# Fitting a helical minibinder to the loops of a cupin domain

How does a helix get a grip on a surface made mostly of loops? Our target is a bacterial cupin type-2 domain-containing protein, and the site offers several prolines, a tyrosine, some small polar side chains and an arginine. Proline side chains cannot form hydrogen bonds, so a binder has to fit against their rings while also accommodating the polar groups nearby.

The structures here are predicted, and every verdict on binding comes from scoring their interfaces, not from measurement.

Here is the target: MIRKVSLCDTPADHRRGGTINLLLSPRSVGATSGFMGVGRLEPGEYVIEHYHPYSEEFVYVVEGELHVRAESQELTLRADDSLLIPVGVRHRFENRGDVPARVVFHNGPLAPRPDLGHVDVEEPLTEGPPPQVGGPVRETGGVR

And here is the 74-residue starting binder: GEEEYEGMSPEEKEMFQMRTMSRLLQALHAAVIGGDTSPEALAEIARLFSQLNDEFRELALEALAWLKEKAAAQ

Predicted starting complex, target first:
């Protein structure tokens, strides 16, 4: 069955900077090949440096501009620009503009477990487990 | 294992394992979900799996089991 997911019905994640909403994933819609989400960065906000050990990342800028540092390469994406970040490439996103940046990202293939899909290189802005992005969802017991 | 692999640093070995796993995950998805079970596809799966150490092989088997469950639920 085909299911719609609306941004307003998803939790926002602020731990690595900006506002990140995971929309389509194994958990939300039973995706098997990847996950997709959106990010919003206010002027001056950034997503800390990280990489995806198993997944490529496709990025499309809907609004504003996004400065990207990928390893030693730096570039600026503007509205309607896109970028492929190869597997394992360390990258950092920043809004160096003066209006909000909105981006769509898609990553695939899924990591072998959700907690293995994302590795931070900088210290996270808040403590917590690694992002649960991509990878098979394990049906574990609930909290007590 | 392979002489080139054994000469890698611990970091290089881990990167090799992760890259190999990424390619294997794609091949497993194509086979299990996409139906690509040609002799060439199965040979590639076997080759990639053989390059993993025991830890990553266990992860690959977990991923395979999960993909099989998803395929059966289609």
């Amino acid at each position: 069955m085909i299911r719609k997911v609306s941004l307003c019905d998803t939790p926002a994640d602020h731990r690595r900077g900006g506002t990140i909403n995971l929309l389509l994933s194994p958990r939300s819609v039973g995706a098997t090949s990847g996950f997709m989400g959106v990010g919003r960065l206010e002027p001056g906000e950034y997503v800390i440096e990280h990489y995806h050990p198993y997944s490529e990342e496709f990025v499309y800028v809907v609004e504003g501009e996004l400065h990207v540092r990928a390893e030693s390469q730096e570039l600026t994406l503007r509205a309607d620009d896109s970028l492929l970040i190869p597997v394992g490439v360390r990258h950092r996103f920043e809004n160096r503009g003066d209006v909000p940046a909105r981006v769509v990202f898609h990553n695939g293939p899924l990591a072998p477990r959700p907690d293995l899909g994302h590795v931070d290189v900088e210290e996270p802005l808040t403590e917590g487990p690694p992002p649960q992005v991509g990878g098979p969802v394990r049906e574990t017991g609930g909290v007590r | 294992g392979e002489e080139e692999y054994e000469g890698m640093s611990p970091e290089e070995k881990e990167m090799f394992q992760m890259r190999t796993m990424s390619r294997l995950l794609q091949a497993l998805h194509a086979a299990v979900i996409g139906g690509d079970t040609s002799p060439e596809a199965l040979a590639e799966i076997a080759r990639l799996f053989s390059q993993l150490n025991d830890e990553f092989r266990e992860l690959a088997l977990e991923a395979l089991a999960w993909l099989k469950e998803k395929a059966a639920a289609q």

Two binder helices face the site. Helix 2 runs past the target's P53, Y54, P109, T32 and S33. Helix 4 also meets target Y54 and T32, and reaches P112, R113 and L116, while its W66 lies against target P26, T32, L110 and P136.

We compare each mutant with the parent, meaning the best design so far. Edited positions always belong to the binder.

## Around the target's P53 and Y54

We begin with M18Y, on helix 2, where the methionine rests against target P53 and Y54. Predicted binding is stronger, and this mutant becomes the parent. The tyrosine keeps both partners, and binder M21 now reaches target P112. A flat ring probably covers the proline and tyrosine better than a flexible chain does.

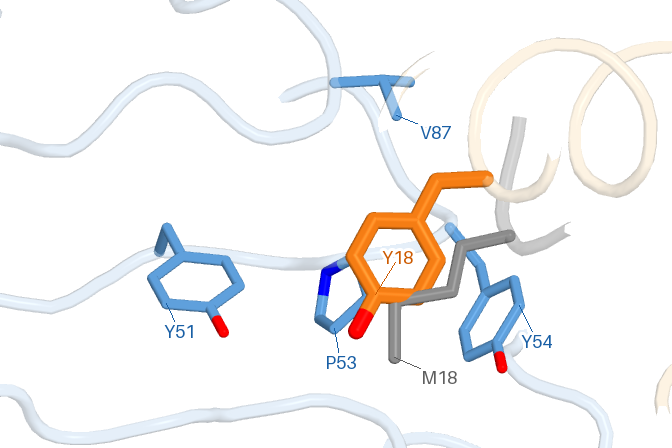
M18Y is shown near target P53 and Y54, with the old side chain gray, the new one orange and target residues blue. These views use one predicted model apiece and draw its polar contacts as dashes; the description keeps to bonds found in a majority of the models.

Next comes Y18Q/F56N. Both old rings touch target Y54, with F56 approaching from helix 4, and Y18 also touches P53. The pair is expected to reduce affinity. Q18 keeps its neighbors, but N56 has no steady contact. Although binder W66 gains target P26, the binder loses M15 against target G88, L25 against Y54, and the salt bridge from E62 to R113. Small amides may be poor substitutes for rings here, though we cannot separate the two edits.

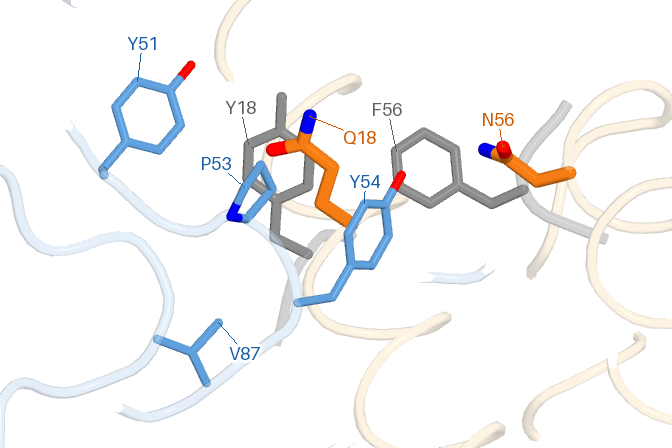
Y18Q/F56N is shown with target Y51, P53, Y54 and V87.

In Y18E/L59Q/E69D, the tyrosine beside target P53 and Y54 changes along with two helix 4 residues. L59 touches target P112, R113 and L116, while E69 has no steady partner. This combination is computed to be highly unfavorable, and no reliable bound arrangement emerges. Making two largely nonpolar contacts polar, one of them charged, is a plausible cause.

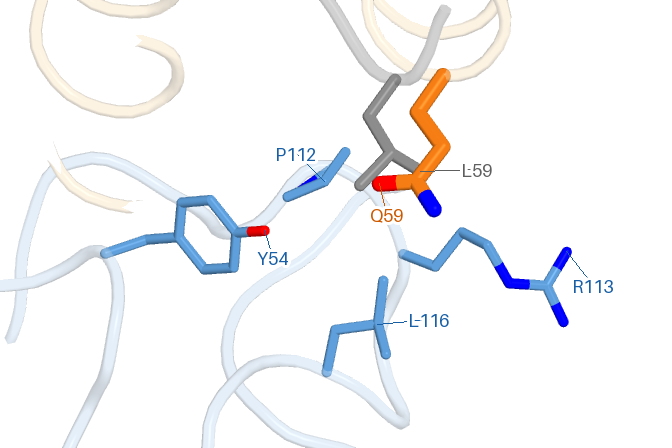
L59Q is shown with target Y54, P112, R113 and L116.

Y18F/E69D removes the hydroxyl from the ring beside target P53 and Y54, and again shortens E69, which makes no lasting contact. Expected affinity is essentially unchanged, so we keep the parent. F18 touches the same two residues and D69 stays unengaged. This suggests that the ring matters more than its hydroxyl, and that E69D is not the main trouble in the previous mutant.

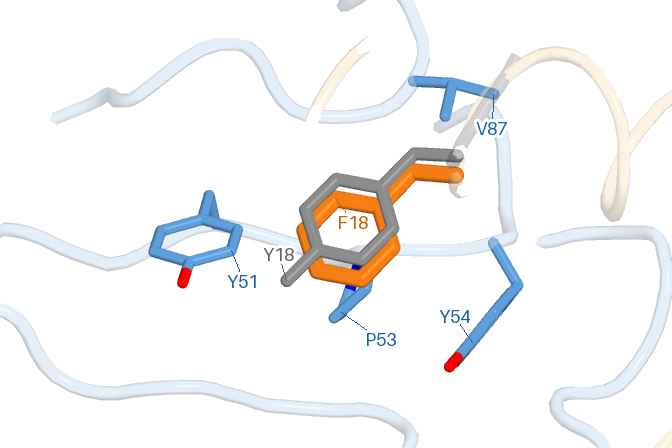
Y18F is shown with target Y51, P53, Y54 and V87.

## Beside the target's P109, P112 and R113

Now consider S22W/Q26M/E62W. S22 hydrogen-bonds to the backbone of target Y54 and nestles against Y54 and V87. Q26 touches target P109, and E62 pairs with target R113. Together the edits are predicted to weaken binding greatly, leaving the binder without a dependable placement. A serine this close to the target backbone may leave no room for tryptophan, but the other edits could also contribute.

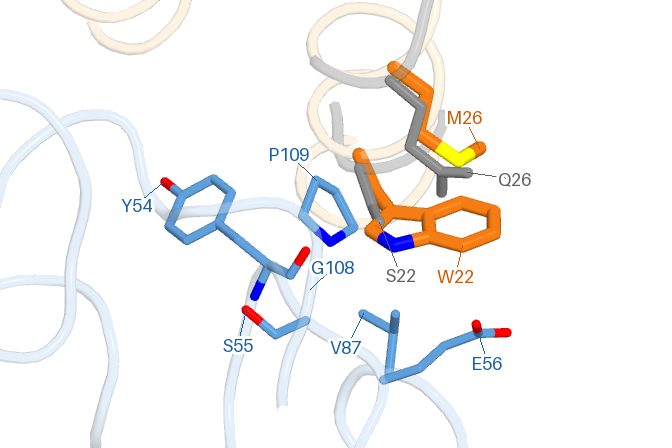
S22W/Q26M is shown with target Y54, S55, E56, V87, G108 and P109.

L25Y changes a single helix 2 residue, a leucine lying against target Y54 and P109. Predicted binding is far weaker, and the model cannot settle on a complex. The space probably suits a compact, branched hydrocarbon better than a long, rigid ring with a polar tip.

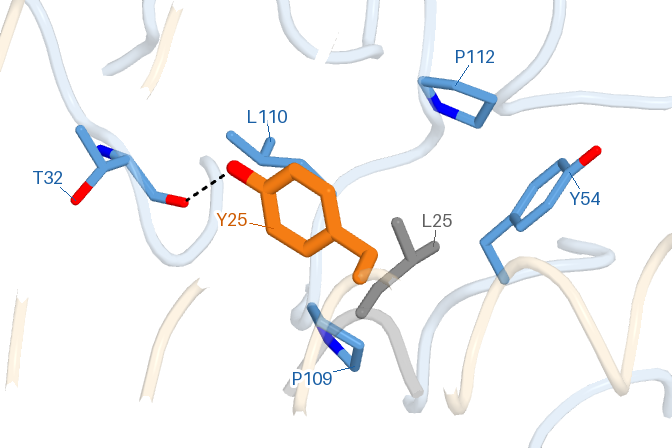
L25Y is shown with target T32, Y54, P109, L110 and P112.

With E62L, we replace the helix 4 glutamate that forms the salt bridge to target R113. The edit is computed to be about neutral and is not kept. L62 still touches R113. Arginine has a hydrocarbon stretch beneath its charged tip, so nonpolar contact may make up for the lost ion pair in this parent.

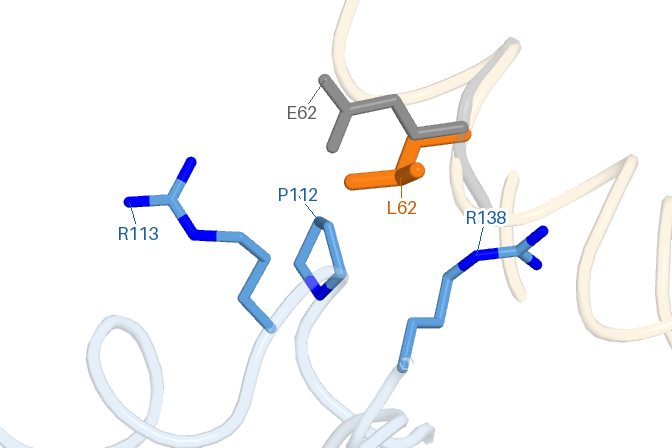
E62L is shown with target P112, R113 and R138.

M21A trims a helix 2 side chain that touches target Y54 and P112. Predicted binding hardly moves, and the parent stays. Alanine still meets Y54 but no longer reaches P112, so that extra reach appears to be worth little.

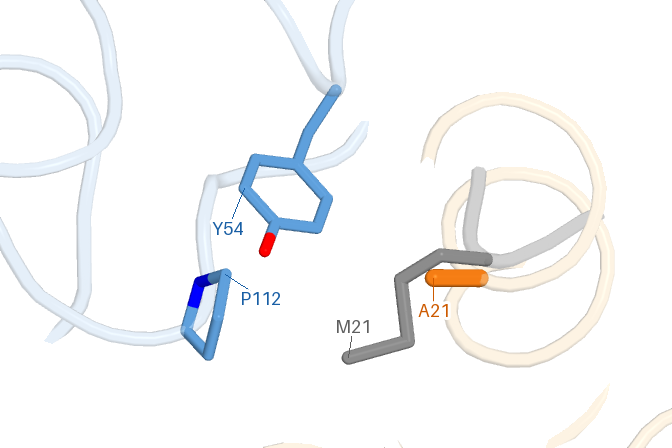
M21A is shown with target Y54 and P112.

## The ends of the contact surface

K70E reverses a charge late in helix 4, where the lysine lies against target T32. This is expected to reduce affinity sharply, and the binder's position becomes uncertain. Lysine's long hydrocarbon stem may suit that threonine, or a negative charge may be unwelcome nearby. One contact with an uncharged residue does not really explain so large an effect.

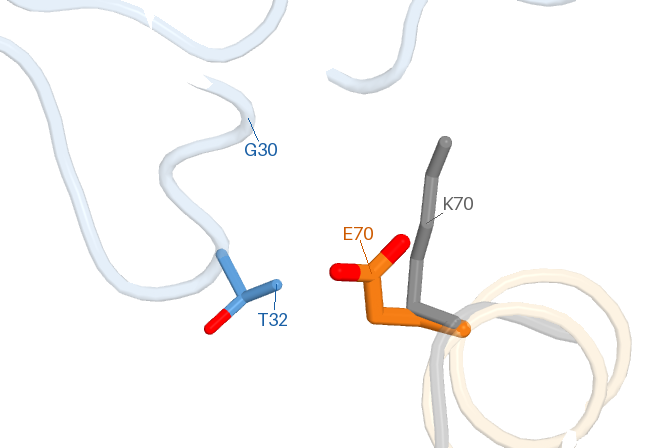
K70E, overlaid on the parent's pose, is shown with target G30 and T32.

At the other end, M15L/L42M changes a helix 2 methionine touching target G88 and a helix 3 leucine with no steady target contact. The pair is predicted to strengthen binding, so we carry both edits forward with Y18. L15 only grazes target V87 and G88, and M42 stays out of the interface, but binder R19 gains a hydrogen bond to the backbone of target V87. Either edit might help helix 2 settle against this loop.

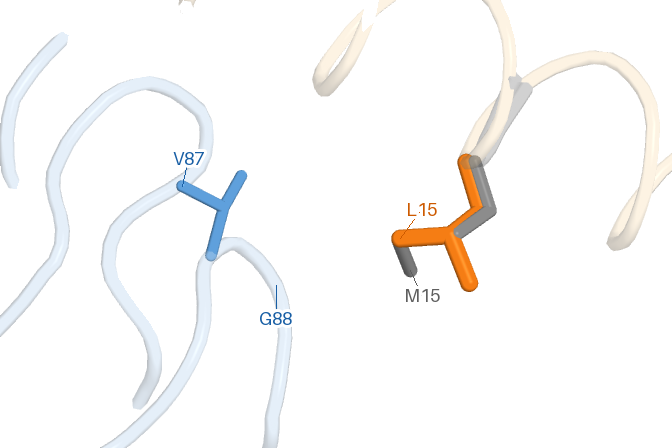
M15L is shown with target V87 and G88.

## Across helices 2 and 4

We return to E62L on this new parent, where E62 still forms its salt bridge with target R113. This time predicted binding is much weaker. The binder shifts, and L62 finds no steady partner. Binder M21 loses target P112, S22 loses V87, and L59 loses R113. The ion pair may help hold this version in place, although the contacts do not tell us why the two parents respond so differently.

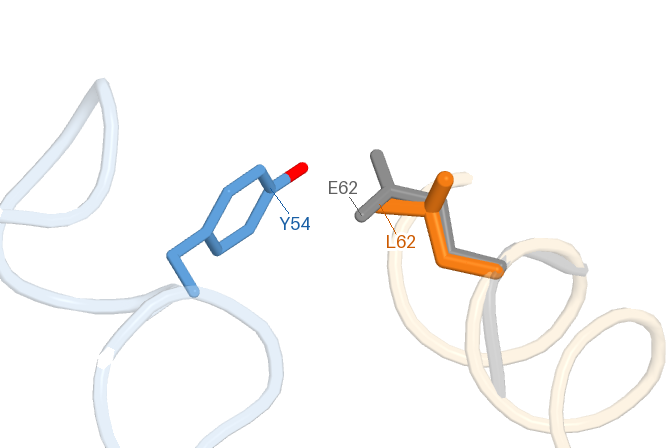
E62L is shown with target Y54, with the old binder overlaid on the new pose.

Y18H puts a different ring at the position touching target P53 and Y54. It is computed to be strongly unfavorable. H18 forms a hydrogen bond to Y54 but gives up P53. Binder R19 loses its hold on target V87, and S22 loses its bond to the Y54 backbone. Histidine is smaller and more polar than tyrosine or phenylalanine, and its new bond seems a poor trade for the original seating of the helix.

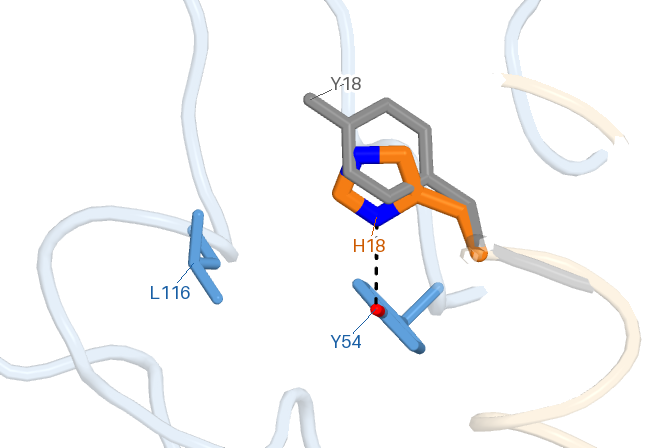
Y18H is shown with target Y54 and L116, with the old binder overlaid on the new pose.

L59V/L67A/K70E lies entirely on helix 4. L59 touches target P112, R113 and L116, L67 brushes target T32, and K70 rests against that same threonine. We expect a large reduction in affinity, and no trustworthy complex is predicted. K70E had a similar effect alone in the earlier parent, so this tells us little about shortening the leucines.

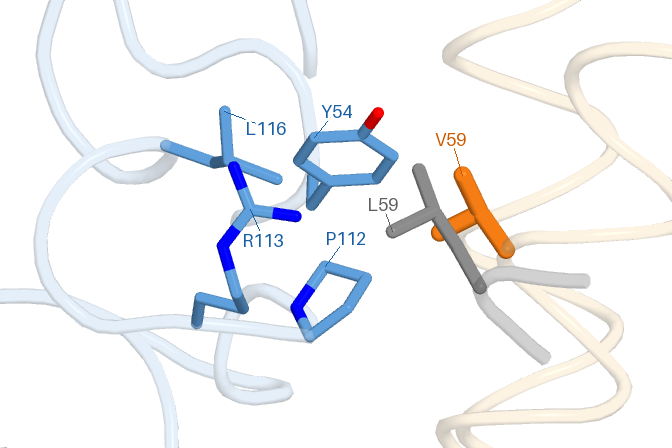
L59V is shown with target Y54, P112, R113 and L116.

H29Y enlarges a helix 2 residue that hydrogen-bonds to target T32 and touches T32 and S33. The edit is predicted to weaken binding substantially. Yet Y29 keeps all those interactions, and the one loss is between binder S22 and target V87. The larger ring may nudge the helix, but the contacts leave the size of the effect unexplained.

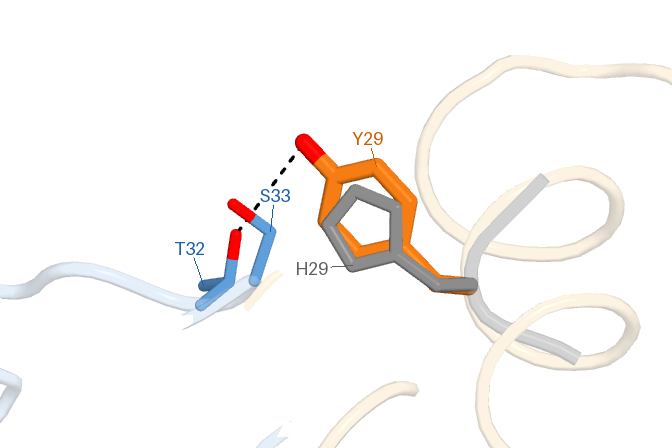
H29Y is shown with target T32 and S33.

R19Q/L25H/L59A alters three contacts. R19 touches target V87 and bonds to its backbone, L25 now meets target Y54, P109 and P112, and L59 meets target P112, R113 and L116. Predicted binding falls steeply, with no well-defined docking arrangement. As with L25Y, a ring bearing polar atoms may fit poorly at 25, though the shorter side chains at 19 and 59 could matter as much.

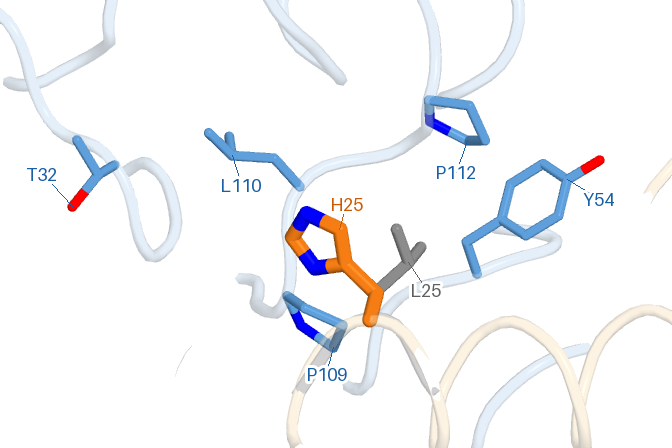
L25H, overlaid on the parent's pose, is shown with target T32, Y54, P109, L110 and P112.

In Y18V/M21Q/E62H, we change the ring beside target P53 and Y54, the methionine beside Y54 and P112, and the partner of target R113. The mutant is computed to be very unfavorable. V18 and Q21 keep their neighbors, Q21 adds a hydrogen bond to Y54, and binder L67 settles against target T32. However, H62 has no steady contact, binder R19 lets go of target V87, and S22 loses its backbone bond. Those helix 2 losses echo Y18H, hinting that a large ring at 18 supports both bonds, though no edit is isolated here.

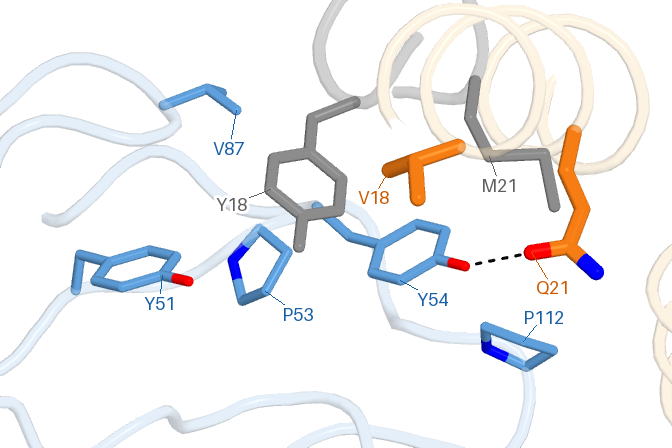
Y18V/M21Q is shown with target Y51, P53, Y54, V87 and P112.

## The rim of the interface

L15D introduces a charge where leucine skims target V87 and G88. It is expected to reduce affinity severely. D15 makes no steady contact, binder R19 loses both its bond and its packing with target V87, and L25 loses target P112. Aspartate may be a poor neighbor for this nonpolar stretch of loop, or it may draw R19 away.

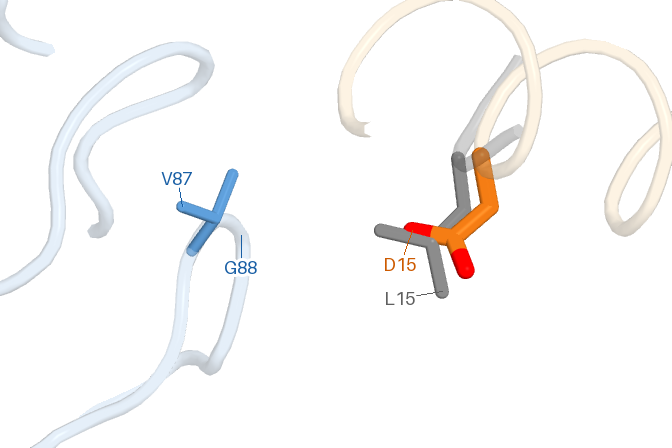
L15D is shown with target V87 and G88.

G1S/N53D/E62L changes two binder loop residues with no steady target contact, plus the glutamate paired with target R113. Predicted binding is stronger, and all three edits are kept. L62 lies against R113, while S1 and D53 stay unengaged. Binder M21 loses target P112, and L59 loses R113. Because E62L alone is strongly unfavorable in this same parent's predictions, one or both loop edits appear to change how it is accommodated. The contacts do not show how.

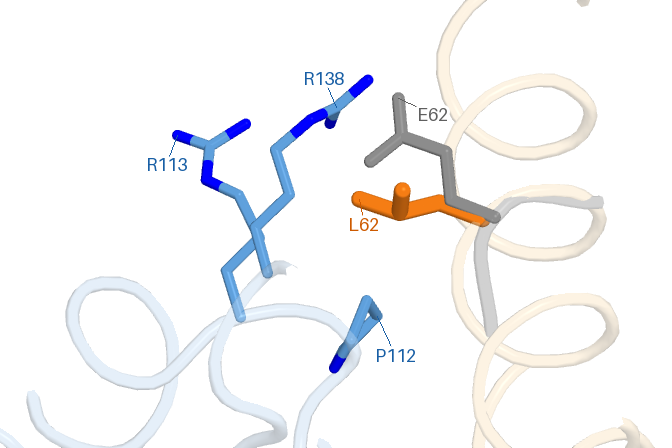
E62L is shown with target P112, R113 and R138.

## The assembled interface

That mutant is the best design overall, carrying G1S/M15L/M18Y/L42M/N53D/E62L. Its interface is modelled with confidence, and its predicted binding is far stronger than that of the starting binder.

Its sequence is: SEEEYEGMSPEEKELFQYRTMSRLLQALHAAVIGGDTSPEAMAEIARLFSQLDDEFRELALLALAWLKEKAAAQ

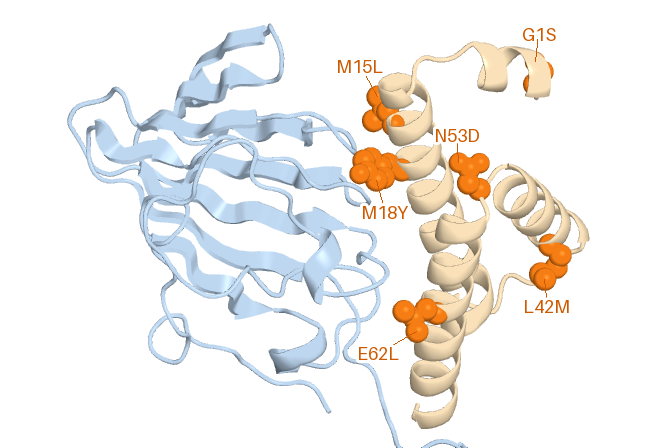
The whole final complex is shown with the target pale blue, the binder pale orange and side chains that differ from the start as orange spheres.

So what does this target want? Around its Y54, the predictions favor nonpolar coverage, with tyrosine or phenylalanine at binder position 18 also covering target P53. Leucine at 25 bridges target Y54, P109 and P112, and F56 and L59 complete this patch, although those two are only changed alongside other edits. Position 21 tolerates alanine.

Along the target's V87 loop, the predictions favor a nonpolar residue at binder position 15. The best design also keeps R19 and the small S22, which hydrogen-bond to the target backbone at V87 and Y54. Near target T32, binder H29 and K70 are preferred to the replacements tried, and W66 makes broad contact but is never varied. Facing target R113, position 62 can be glutamate or leucine, with leucine depending heavily on the rest of the sequence.

The predictions argue against acids at 15 and 70, smaller or more polar residues at 18, and tyrosine at 25 or 29. They also disfavor designs that gain a side-chain hydrogen bond to target Y54 while losing the two bonds to the target's backbone.